The target is a lipocalin-like domain-containing protein from Mucilaginibacter.

Target sequence: MKTILKIILLPISLWTACTSNKTTGFTPGTYVNHAESTYSVADDTLKISADYQITRRTTYHRTNGQPKHLTKHFTGVWDENKQVLTLTQTGTVLLFRPAEKTLLLGNSIYRKIN

Starting antibody Fv, numbered sequentially along each chain: VH: QVHLVQSGAEVKEPGSSVTVSCKASGGHVEIDQISWVRQAPGQGLEWMGGITLITGKTTSAQRFQGRVTFTADESTTTVYMDLSSLRSDDTAVYYCARRNERQDPHHPFSDSYVLDSWGQGTLVTVSS VL: EIVMTQSPATLSLSSGERATLSCRASRSIEEYLAWYQQKPGQAPRLLIYDASRRATGFSARFAGSGSGTEFTLTISSLQSEDSAIYYCQQGYENLLLTFGQGTKVEIK

In silico complex, binder last:
């Protein structure tokens, strides 16, 4: 009885646990957005830690201009039901879409890269 | 582009309440803040407060505390401003406007906390 | 609360002149200043953001400058369609916005 339950339950439990953890563990990671026009290029990176600290690194330059870099740090408060991270310094809302592997910041879509 | 469409003009008695609606469409307005700004006849702009649609979190200017309530219906992307205990000096055009909550990708050194899209305005007249 | 003070209250100029509008913040707001144009019977329009960035749809005749506590909007070669009230607005304190009282620009 114990041996049969151990063998049968162990594979099923592992598969179920792996599937359900995708949504819970999605938010930490690195998210990128690239934007360009005839006048400029911008690369933006949001690095989100497991304790919801956020580092935003932006690289921007005009066509034929030198690159500029900006780094900003934020603290986030997570809402699991709404899938949002609210930056306490600004009130900015990041909406997470795990199925698409993205987050939204305003009209900008950031793709998760790791 | 974000578009904001407001409810029609209202005529109210002193001591009553008014609710002005603002329906947002276009873009991802649900994660931005919708602010309310009023303008009495011949006067300047007065920020009243705002609400973030998806979270329901609100801010109110101190002078309106206790009289203004902001609510949101996420399913219709509509926000509501309720102003109570109306007085004749509450006669104004009431605007909703989107507060930009992100940096512009083409100007990444900005924290753009601006009202970049405005509703058409709702005249509320409080008879004396 | 950050208080925004505009001057002058009214600016009456001839067509083709340079208009200079001032906005002062009660404490530093870095570069987080916006300017709005409002014509009679219309909602305000965003004109300048981040002190010096011109919004889409406005002529290069409009230029914003300043940082910290002192800001300027300049209209080079004033035209009749520029007759409006101009408001500055601080966005430095997140979730709290304040406007200046406005500067009316009119053509003599």
């Amino acid at each position: 009885m114990k041996t049969i339950l151990k063998i049968i339950l162990l594979p099923i439990s592992l598969w179920t646990a792996c599937t359900s953890n995708k949504t819970t563990g999605f938010t930490p990671g690195t998210y990128v957005n690239h934007a360009e026009s005839t006048y400029s290029v911008a690369d933006d990176t949001l690095k989100i830690s497991a304790d919801y600290q956020i580092t935003r690194r932006t690289t921007y330059h005009r066509t034929n201009g030198q690159p500029k870099h900006l780094t900003k740090h934020f603290t986030g408060v997570w809402d699991e039901n709404k899938q949002v991270l609210t930056l306490t310094q600004t009130g900015t809302v990041l909406l997470f879409r795990p199925a698409e592997k993205t987050l939204l910041l305003g009209n900008s879509i950031y793709r998760k890269i790791n | 582009q974000v578009h904001l469409v407001q409810s029609g003009a209202e005529v109210k008695e002193p001591g009553s309440s008014v609710t002005v609606s603002c329906k947002a469409s276009g873009g991802h307005v649900e994660i931005d803040q919708i602010s309310w700004v009023r303008q009495a006849p011949g006067q300047g702009l007065e920020w009243m407060g705002g609400i973030t649609l998806i979270t329901g979190k609100t801010t109110s200017a101190q002078r309106f505390q206790g009289r203004v309530t902001f609510t949101a219906d996420e399913s219709t992307t509509t926000v509501y401003m309720d102003l109570s205990s109306l007085r004749s000096d509450d006669t104004a055009v009431y605007y909703c406007a989107r507060r930009n909550e992100r940096q512009d990708p083409h100007h990444p050194f900005s924290d753009s906390y601006v009202l970049d899209s405005w509703g058409q305005g709702t005249l509320v007249t409080v008879s004396s | 609360e950050i208080v925004m003070t505009q001057s002058p209250a009214t600016l009456s100029l001839s067509s083709g002149e340079r208009a200079t509008l001032s906005c002062r913040a009660s404490r530093s707001i870095e570069e987080y200043l916006a300017w709005y144009q409002q014509k009679p019977g219309q909602a305000p329009r965003l004109l300048i953001y981040d002190a010096s960035r011109r919004a889409t749809g406005f002529s290069a005749r409009f230029a914003g400058s300043g940082s910290g506590t002192e800001f300027t909007l300049t209209i080079s070669s004033l035209q009749s369609e520029d007759s409006a009230i101009y408001y500055c607005q601080q966005g430095y304190e997140n979730l709290l916005l304040t406007f200046g009282q406005g500067t009316k620009v009119e053509i003599k």

All structures and binding outcomes here are computed predictions, and none has been measured in an experiment.

Problem: The starting design is the first running best. What happens when heavy-chain I54W puts a tryptophan in CDR-H2?

Solution: The variant is predicted to bind more weakly, so I54 stays. The isoleucine rests against target V84, whereas the tryptophan variant cannot be placed reliably on the target. The large ring may not fit this nonpolar spot, though without a dependable structure that is a guess.

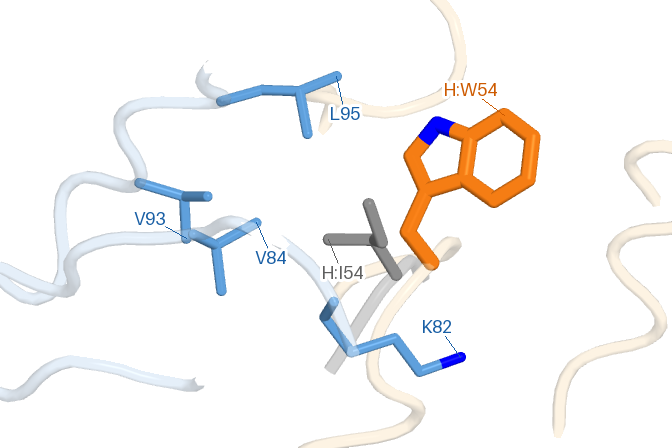
Heavy-chain I54W is overlaid on the earlier pose, with the old side chain in gray, the new one in orange and target K82, V84, V93 and L95 in blue. Only one of the repeated predictions is pictured each time, with dashes for its possible hydrogen bonds; the text counts only contacts that most of the models share.

Problem: How does heavy-chain P105F in CDR-H3 fare together with light-chain Y32D in CDR-L1?

Solution: Computed binding is about the same, and neither substitution is kept. The phenylalanine lies against target A35 just as the proline does, so its extra bulk finds no new partner. Light-chain D32 gives up the tyrosine's faint contact with target K72, and heavy-chain F109 loses its packing against target Y60.

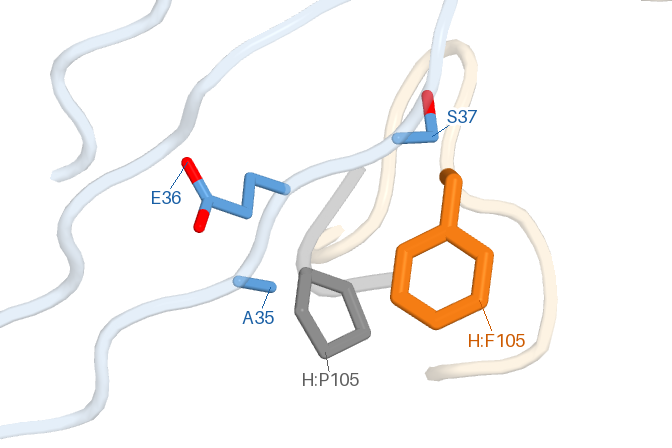
Heavy-chain P105F appears beside target A35, E36 and S37, with the old binder overlaid on the new pose.

Problem: What comes of pairing heavy-chain H106L in CDR-H3 with light-chain Y32N?

Solution: Computed binding goes up, and this variant becomes the running best. Where the histidine meets target S37, the leucine settles against target A35, E36, S40 and V41, a partly nonpolar patch that plausibly suits an aliphatic side chain. Light-chain N32 loses the tyrosine's brush with target K72. Heavy-chain Q103 and P105 gain contacts with target T92 and D44, respectively, while heavy-chain I54 leaves target V84. Because the substitutions arrive together, neither can be credited alone.

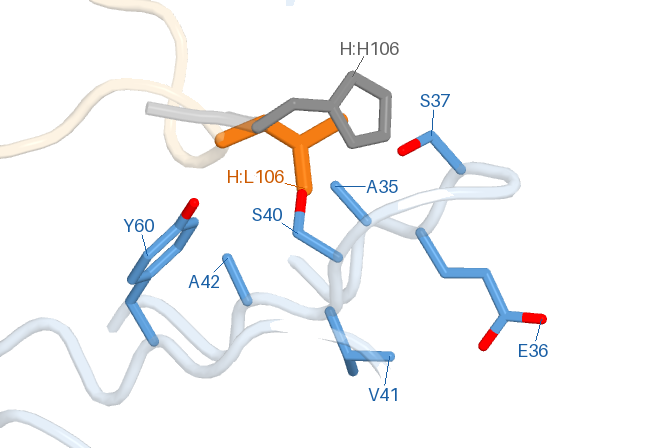
Heavy-chain H106L is shown among target A35, E36, S37, S40 and V41.

Problem: What does a larger ring do in CDR-H1, as in heavy-chain H28W?

Solution: This variant is expected to be a far weaker binder and is set aside. The histidine lies against target L104, but with tryptophan no trustworthy arrangement of the complex emerges. The site may have room for only a compact ring, although there are no new contacts to confirm this.

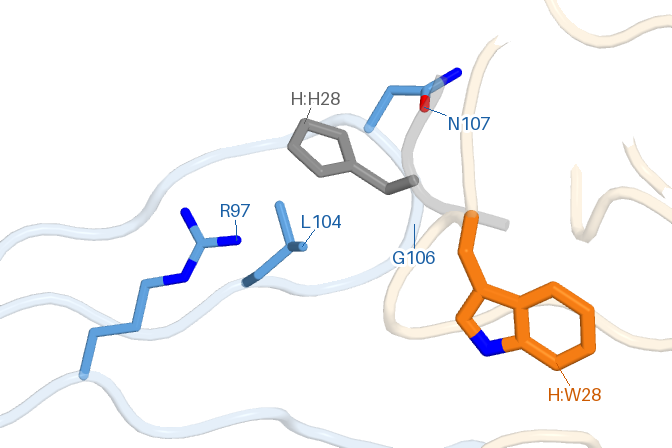
Heavy-chain H28W is overlaid on the earlier pose near target R97, L104, G106 and N107.

Problem: How does heavy-chain H28G/D111Q, spanning CDR-H1 and CDR-H3, compare with the running best?

Solution: Computed binding goes down, and both substitutions are dropped. Glycine has no side chain to replace the histidine against target L104. Neutral glutamine cannot keep the aspartate's salt bridge to target K72 and only grazes that lysine and target T90. Heavy-chain I31 also leaves target L104, and hydrogen bonds from heavy-chain Q33 to the target G91 backbone and from heavy-chain E101 to target T92 disappear. Either substitution, or both, could be responsible.

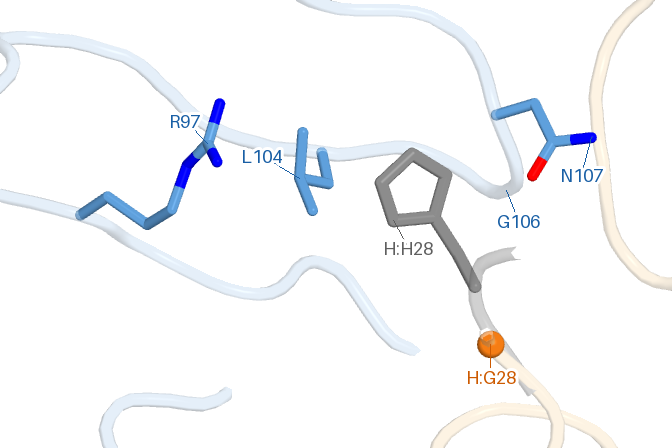
Heavy-chain H28G is drawn with target R97, L104, G106 and N107.

Problem: What is the effect of heavy-chain D32H, which exchanges an acid for a ring in CDR-H1?

Solution: The variant is predicted to bind more tightly and takes over as the running best. The aspartate has no lasting contact with the target, while the histidine rests on target G106. Glycine leaves its backbone exposed, which probably offers a good surface for a flat ring. Heavy-chain I54 also returns to target V84, although heavy-chain Q33 loses its hydrogen bond to the target G91 backbone.

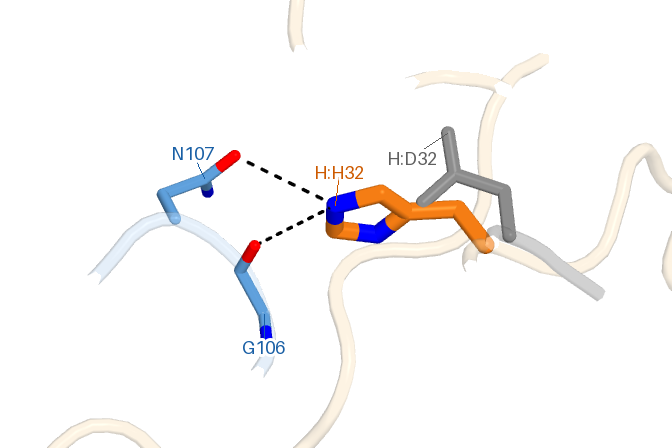
Heavy-chain D32H is shown next to target G106 and N107.

Problem: What follows when heavy-chain E101L makes a charged CDR-H3 position nonpolar?

Solution: A weaker binder is expected, so E101 remains. Both side chains only skim target T92, and that contact does little to explain the result. Nearby, heavy-chain Q103 loses its packing against target L105, suggesting that the glutamate helps position the loop.

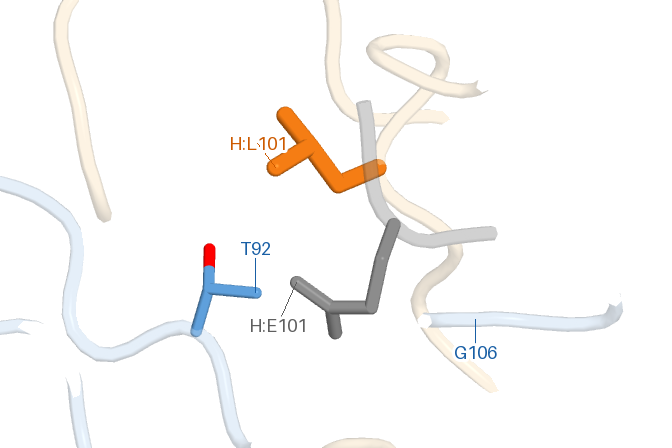
Heavy-chain E101L appears with target T92 and G106.

Problem: What about the double CDR-H3 substitution, heavy-chain E101L/Q103V?

Solution: Computed binding goes down, leaving the running best unchanged. Heavy-chain Q103 hydrogen-bonds to target R56 through both side chain and backbone, and lies against target T92 and L105. Valine keeps the L105 contact and makes a backbone hydrogen bond to target S108, but loses the bonds to R56. Heavy-chain L101 only brushes target T92 and L105.

Elsewhere, heavy-chain P105 trades target D44 for A35, heavy-chain L106 leaves target V41, and heavy-chain Y113 gains a hydrogen bond to target T92. Since E101L is unfavorable alone, the valine's own effect is uncertain.

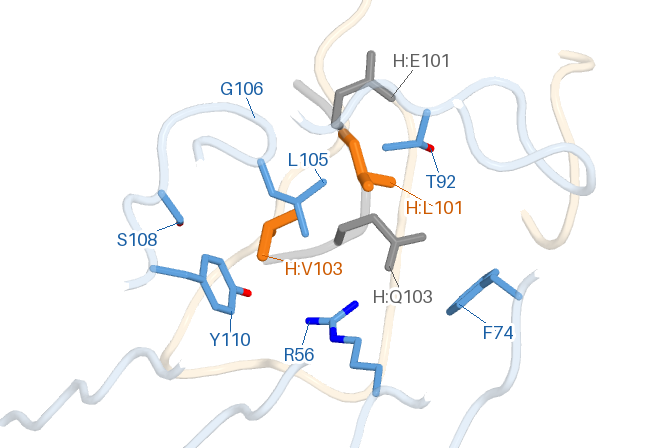
Heavy-chain E101L/Q103V is drawn among target R56, F74, T92, L105 and S108.

Problem: How does the design respond to an amide in CDR-H1, introduced by heavy-chain H32N?

Solution: It is predicted to bind more weakly, and the histidine is retained. Asparagine loses the contact with target G106 and finds no stable replacement, while heavy-chain Q103 loses a hydrogen bond to target R56. Both aspartate and neutral asparagine trail histidine here, so the benefit likely comes from the ring rather than simply from removing a negative charge.

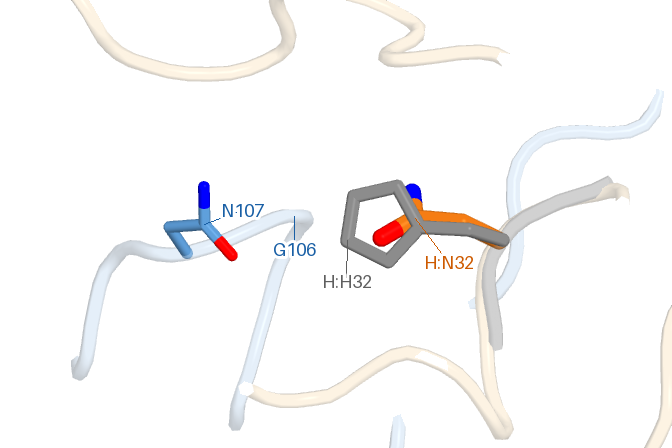
Heavy-chain H32N is shown beside target G106 and N107.

Problem: What happens when heavy-chain L106I is combined with light-chain L95K in CDR-L3?

Solution: The variant is expected to be a stronger binder, and both substitutions join the running best. Isoleucine only grazes target A35 and S108, where leucine sits against target A35, E36, S40 and V41. Light-chain K95 just reaches target T90 and G91, whereas the leucine it replaces has no regular partner. Heavy-chain P105 loses its contact with target D44. These contacts do not readily explain the gain, and this variant cannot separate the two substitutions.

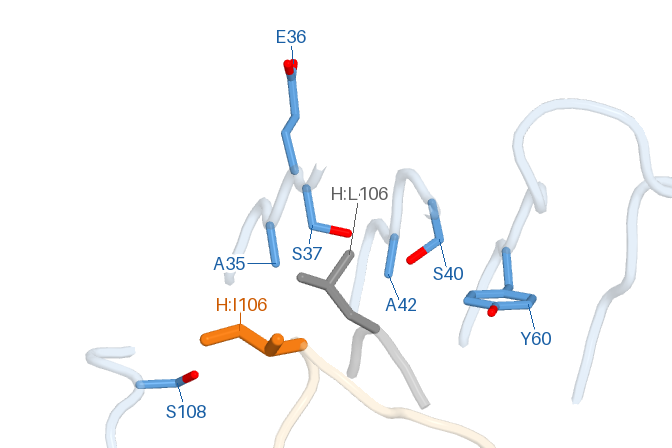
Heavy-chain L106I appears among target A35, E36, S40 and S108.

Problem: What does reversing a charge at the base of CDR-H3 do, through heavy-chain R98D?

Solution: Computed binding goes down, so R98 stays. The arginine hydrogen-bonds to target N107, while the aspartate makes no consistent contact, probably because it is too short to span the gap. A new contact between heavy-chain D104 and target S37 does not appear to compensate.

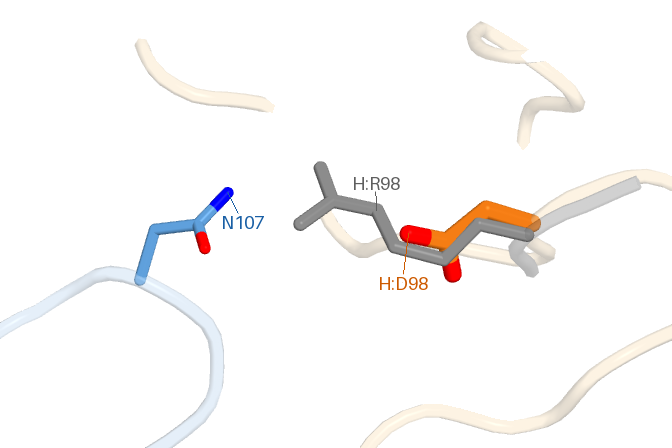
Heavy-chain R98D is drawn with target N107.

Problem: How does heavy-chain F109V fare, with a small branched side chain replacing a ring in CDR-H3?

Solution: The variant is predicted to bind more weakly and is not carried forward. Phenylalanine nestles against target Y60 and L70, an aromatic and aliphatic surface well matched to a broad nonpolar ring. Valine seems too small to cover it and merely skims target K72. Light-chain R53 also loses its hydrogen bond to target S40.

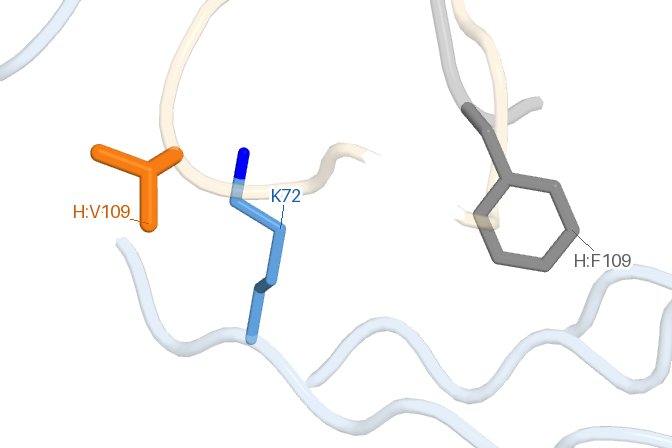
Heavy-chain F109V is shown near target K72, with the old binder overlaid on the new pose.

Problem: What is the result of heavy-chain E101V in CDR-H3?

Solution: This variant is expected to be a weaker binder, and the glutamate is kept. In the current running best, heavy-chain E101 hydrogen-bonds to target T92 and rests against it and target G106. Valine touches both only lightly, though heavy-chain F109 gains a backbone hydrogen bond to target K72. With leucine and valine both unfavorable, this position seems to prefer a long polar side chain.

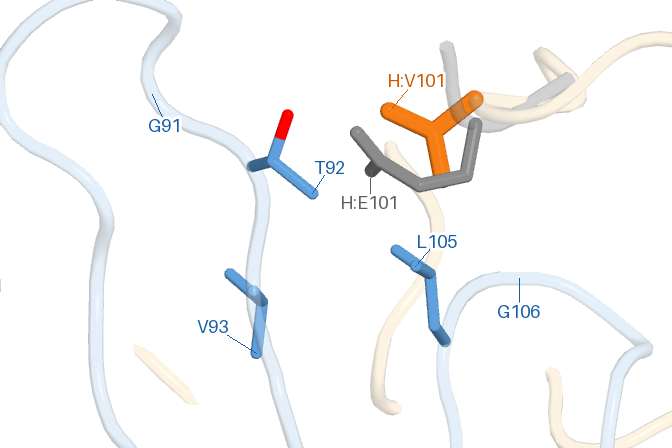
Heavy-chain E101V appears beside target T92, L105 and G106.

Problem: What happens when heavy-chain R102S shortens the next side chain along CDR-H3?

Solution: Computed binding goes up, making this variant the running best. Arginine has only glancing contacts with target T90, T92 and L105, and serine has none that persist. The gains lie elsewhere: heavy-chain I31 and E101 now meet target L105, and heavy-chain Q103 meets target F74, although light-chain R53 loses its hydrogen bond to target S40. Removing a bulky, poorly engaged charge may let the neighbors settle closer.

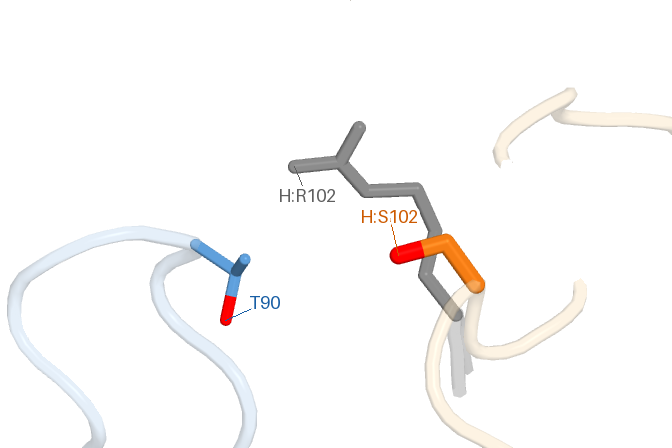
Heavy-chain R102S is shown with target T90.

Problem: In this background, what does returning to leucine through heavy-chain I106L do?

Solution: The variant is predicted to bind more weakly, so isoleucine stays. Leucine lies against target A35, E36 and V41 and makes a backbone hydrogen bond to target S40, which isoleucine scarcely reaches. However, heavy-chain E101 loses its packing against target L105 and G106, and heavy-chain Q103 loses a hydrogen bond to target R56. Leucine's closer local fit may draw the loop away from more valuable contacts.

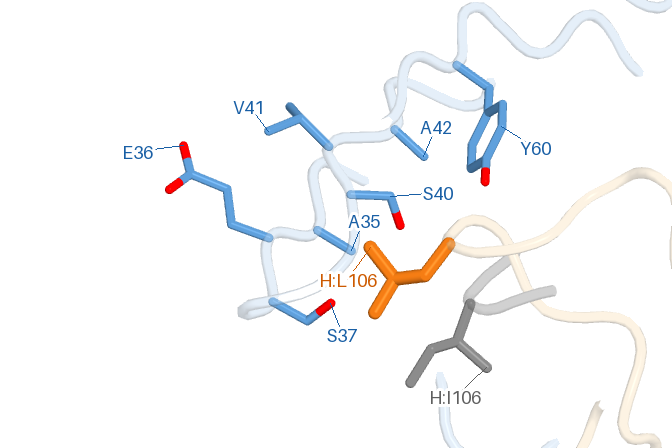
Heavy-chain I106L is drawn among target A35, E36, S40 and V41.

The overall best design carries heavy-chain D32H/R102S/H106I and light-chain Y32N/L95K. It is predicted to bind far more tightly than the starting design, and its interface is modelled with confidence.

Final sequence: VH: QVHLVQSGAEVKEPGSSVTVSCKASGGHVEIHQISWVRQAPGQGLEWMGGITLITGKTTSAQRFQGRVTFTADESTTTVYMDLSSLRSDDTAVYYCARRNESQDPIHPFSDSYVLDSWGQGTLVTVSS VL: EIVMTQSPATLSLSSGERATLSCRASRSIEENLAWYQQKPGQAPRLLIYDASRRATGFSARFAGSGSGTEFTLTISSLQSEDSAIYYCQQGYENKLLTFGQGTKVEIK

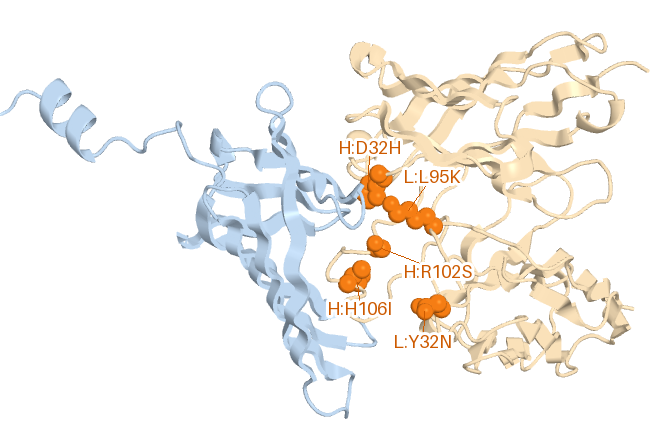
The whole final complex is shown with the target in pale blue, the binder in pale orange and the side chains that differ from the start as orange spheres.

Against this target, the predictions favor a CDR-H3 that combines polar contacts with nonpolar packing. Long polar side chains suit heavy-chain R98 and E101, which hydrogen-bond to target N107 and T92, respectively. An aromatic ring suits heavy-chain F109, against target Y60, K68 and L70. Heavy-chain Q103 hydrogen-bonds to target R56 and K72, and heavy-chain D111 forms a salt bridge with that lysine. Both look worth keeping, though neither is changed alone. Small heavy-chain S102 and branched I106 seem to help by letting their neighbors engage.

Outside that loop, the predictions favor compact rings at heavy-chain H28, against target L104 and N107, and heavy-chain H32, against target G106. Aliphatic heavy-chain I31 covers the nonpolar surface around target V93, L95 and L104, and heavy-chain I54 covers target V84. Salt bridges from heavy-chain E74 to target K82 and from light-chain E31 to target R62 extend the modelled interface. So do hydrogen bonds from light-chain R53 to target Y60 and from light-chain K95 to the target T90 backbone, though the separate worth of these links is untested.

On the heavy chain, the predictions argue against tryptophan at 28 or 54, aspartate or asparagine at 32, aspartate at 98, leucine or valine at 101, and valine at 109. They also caution against improving one residue's contacts at the expense of the rest of its loop.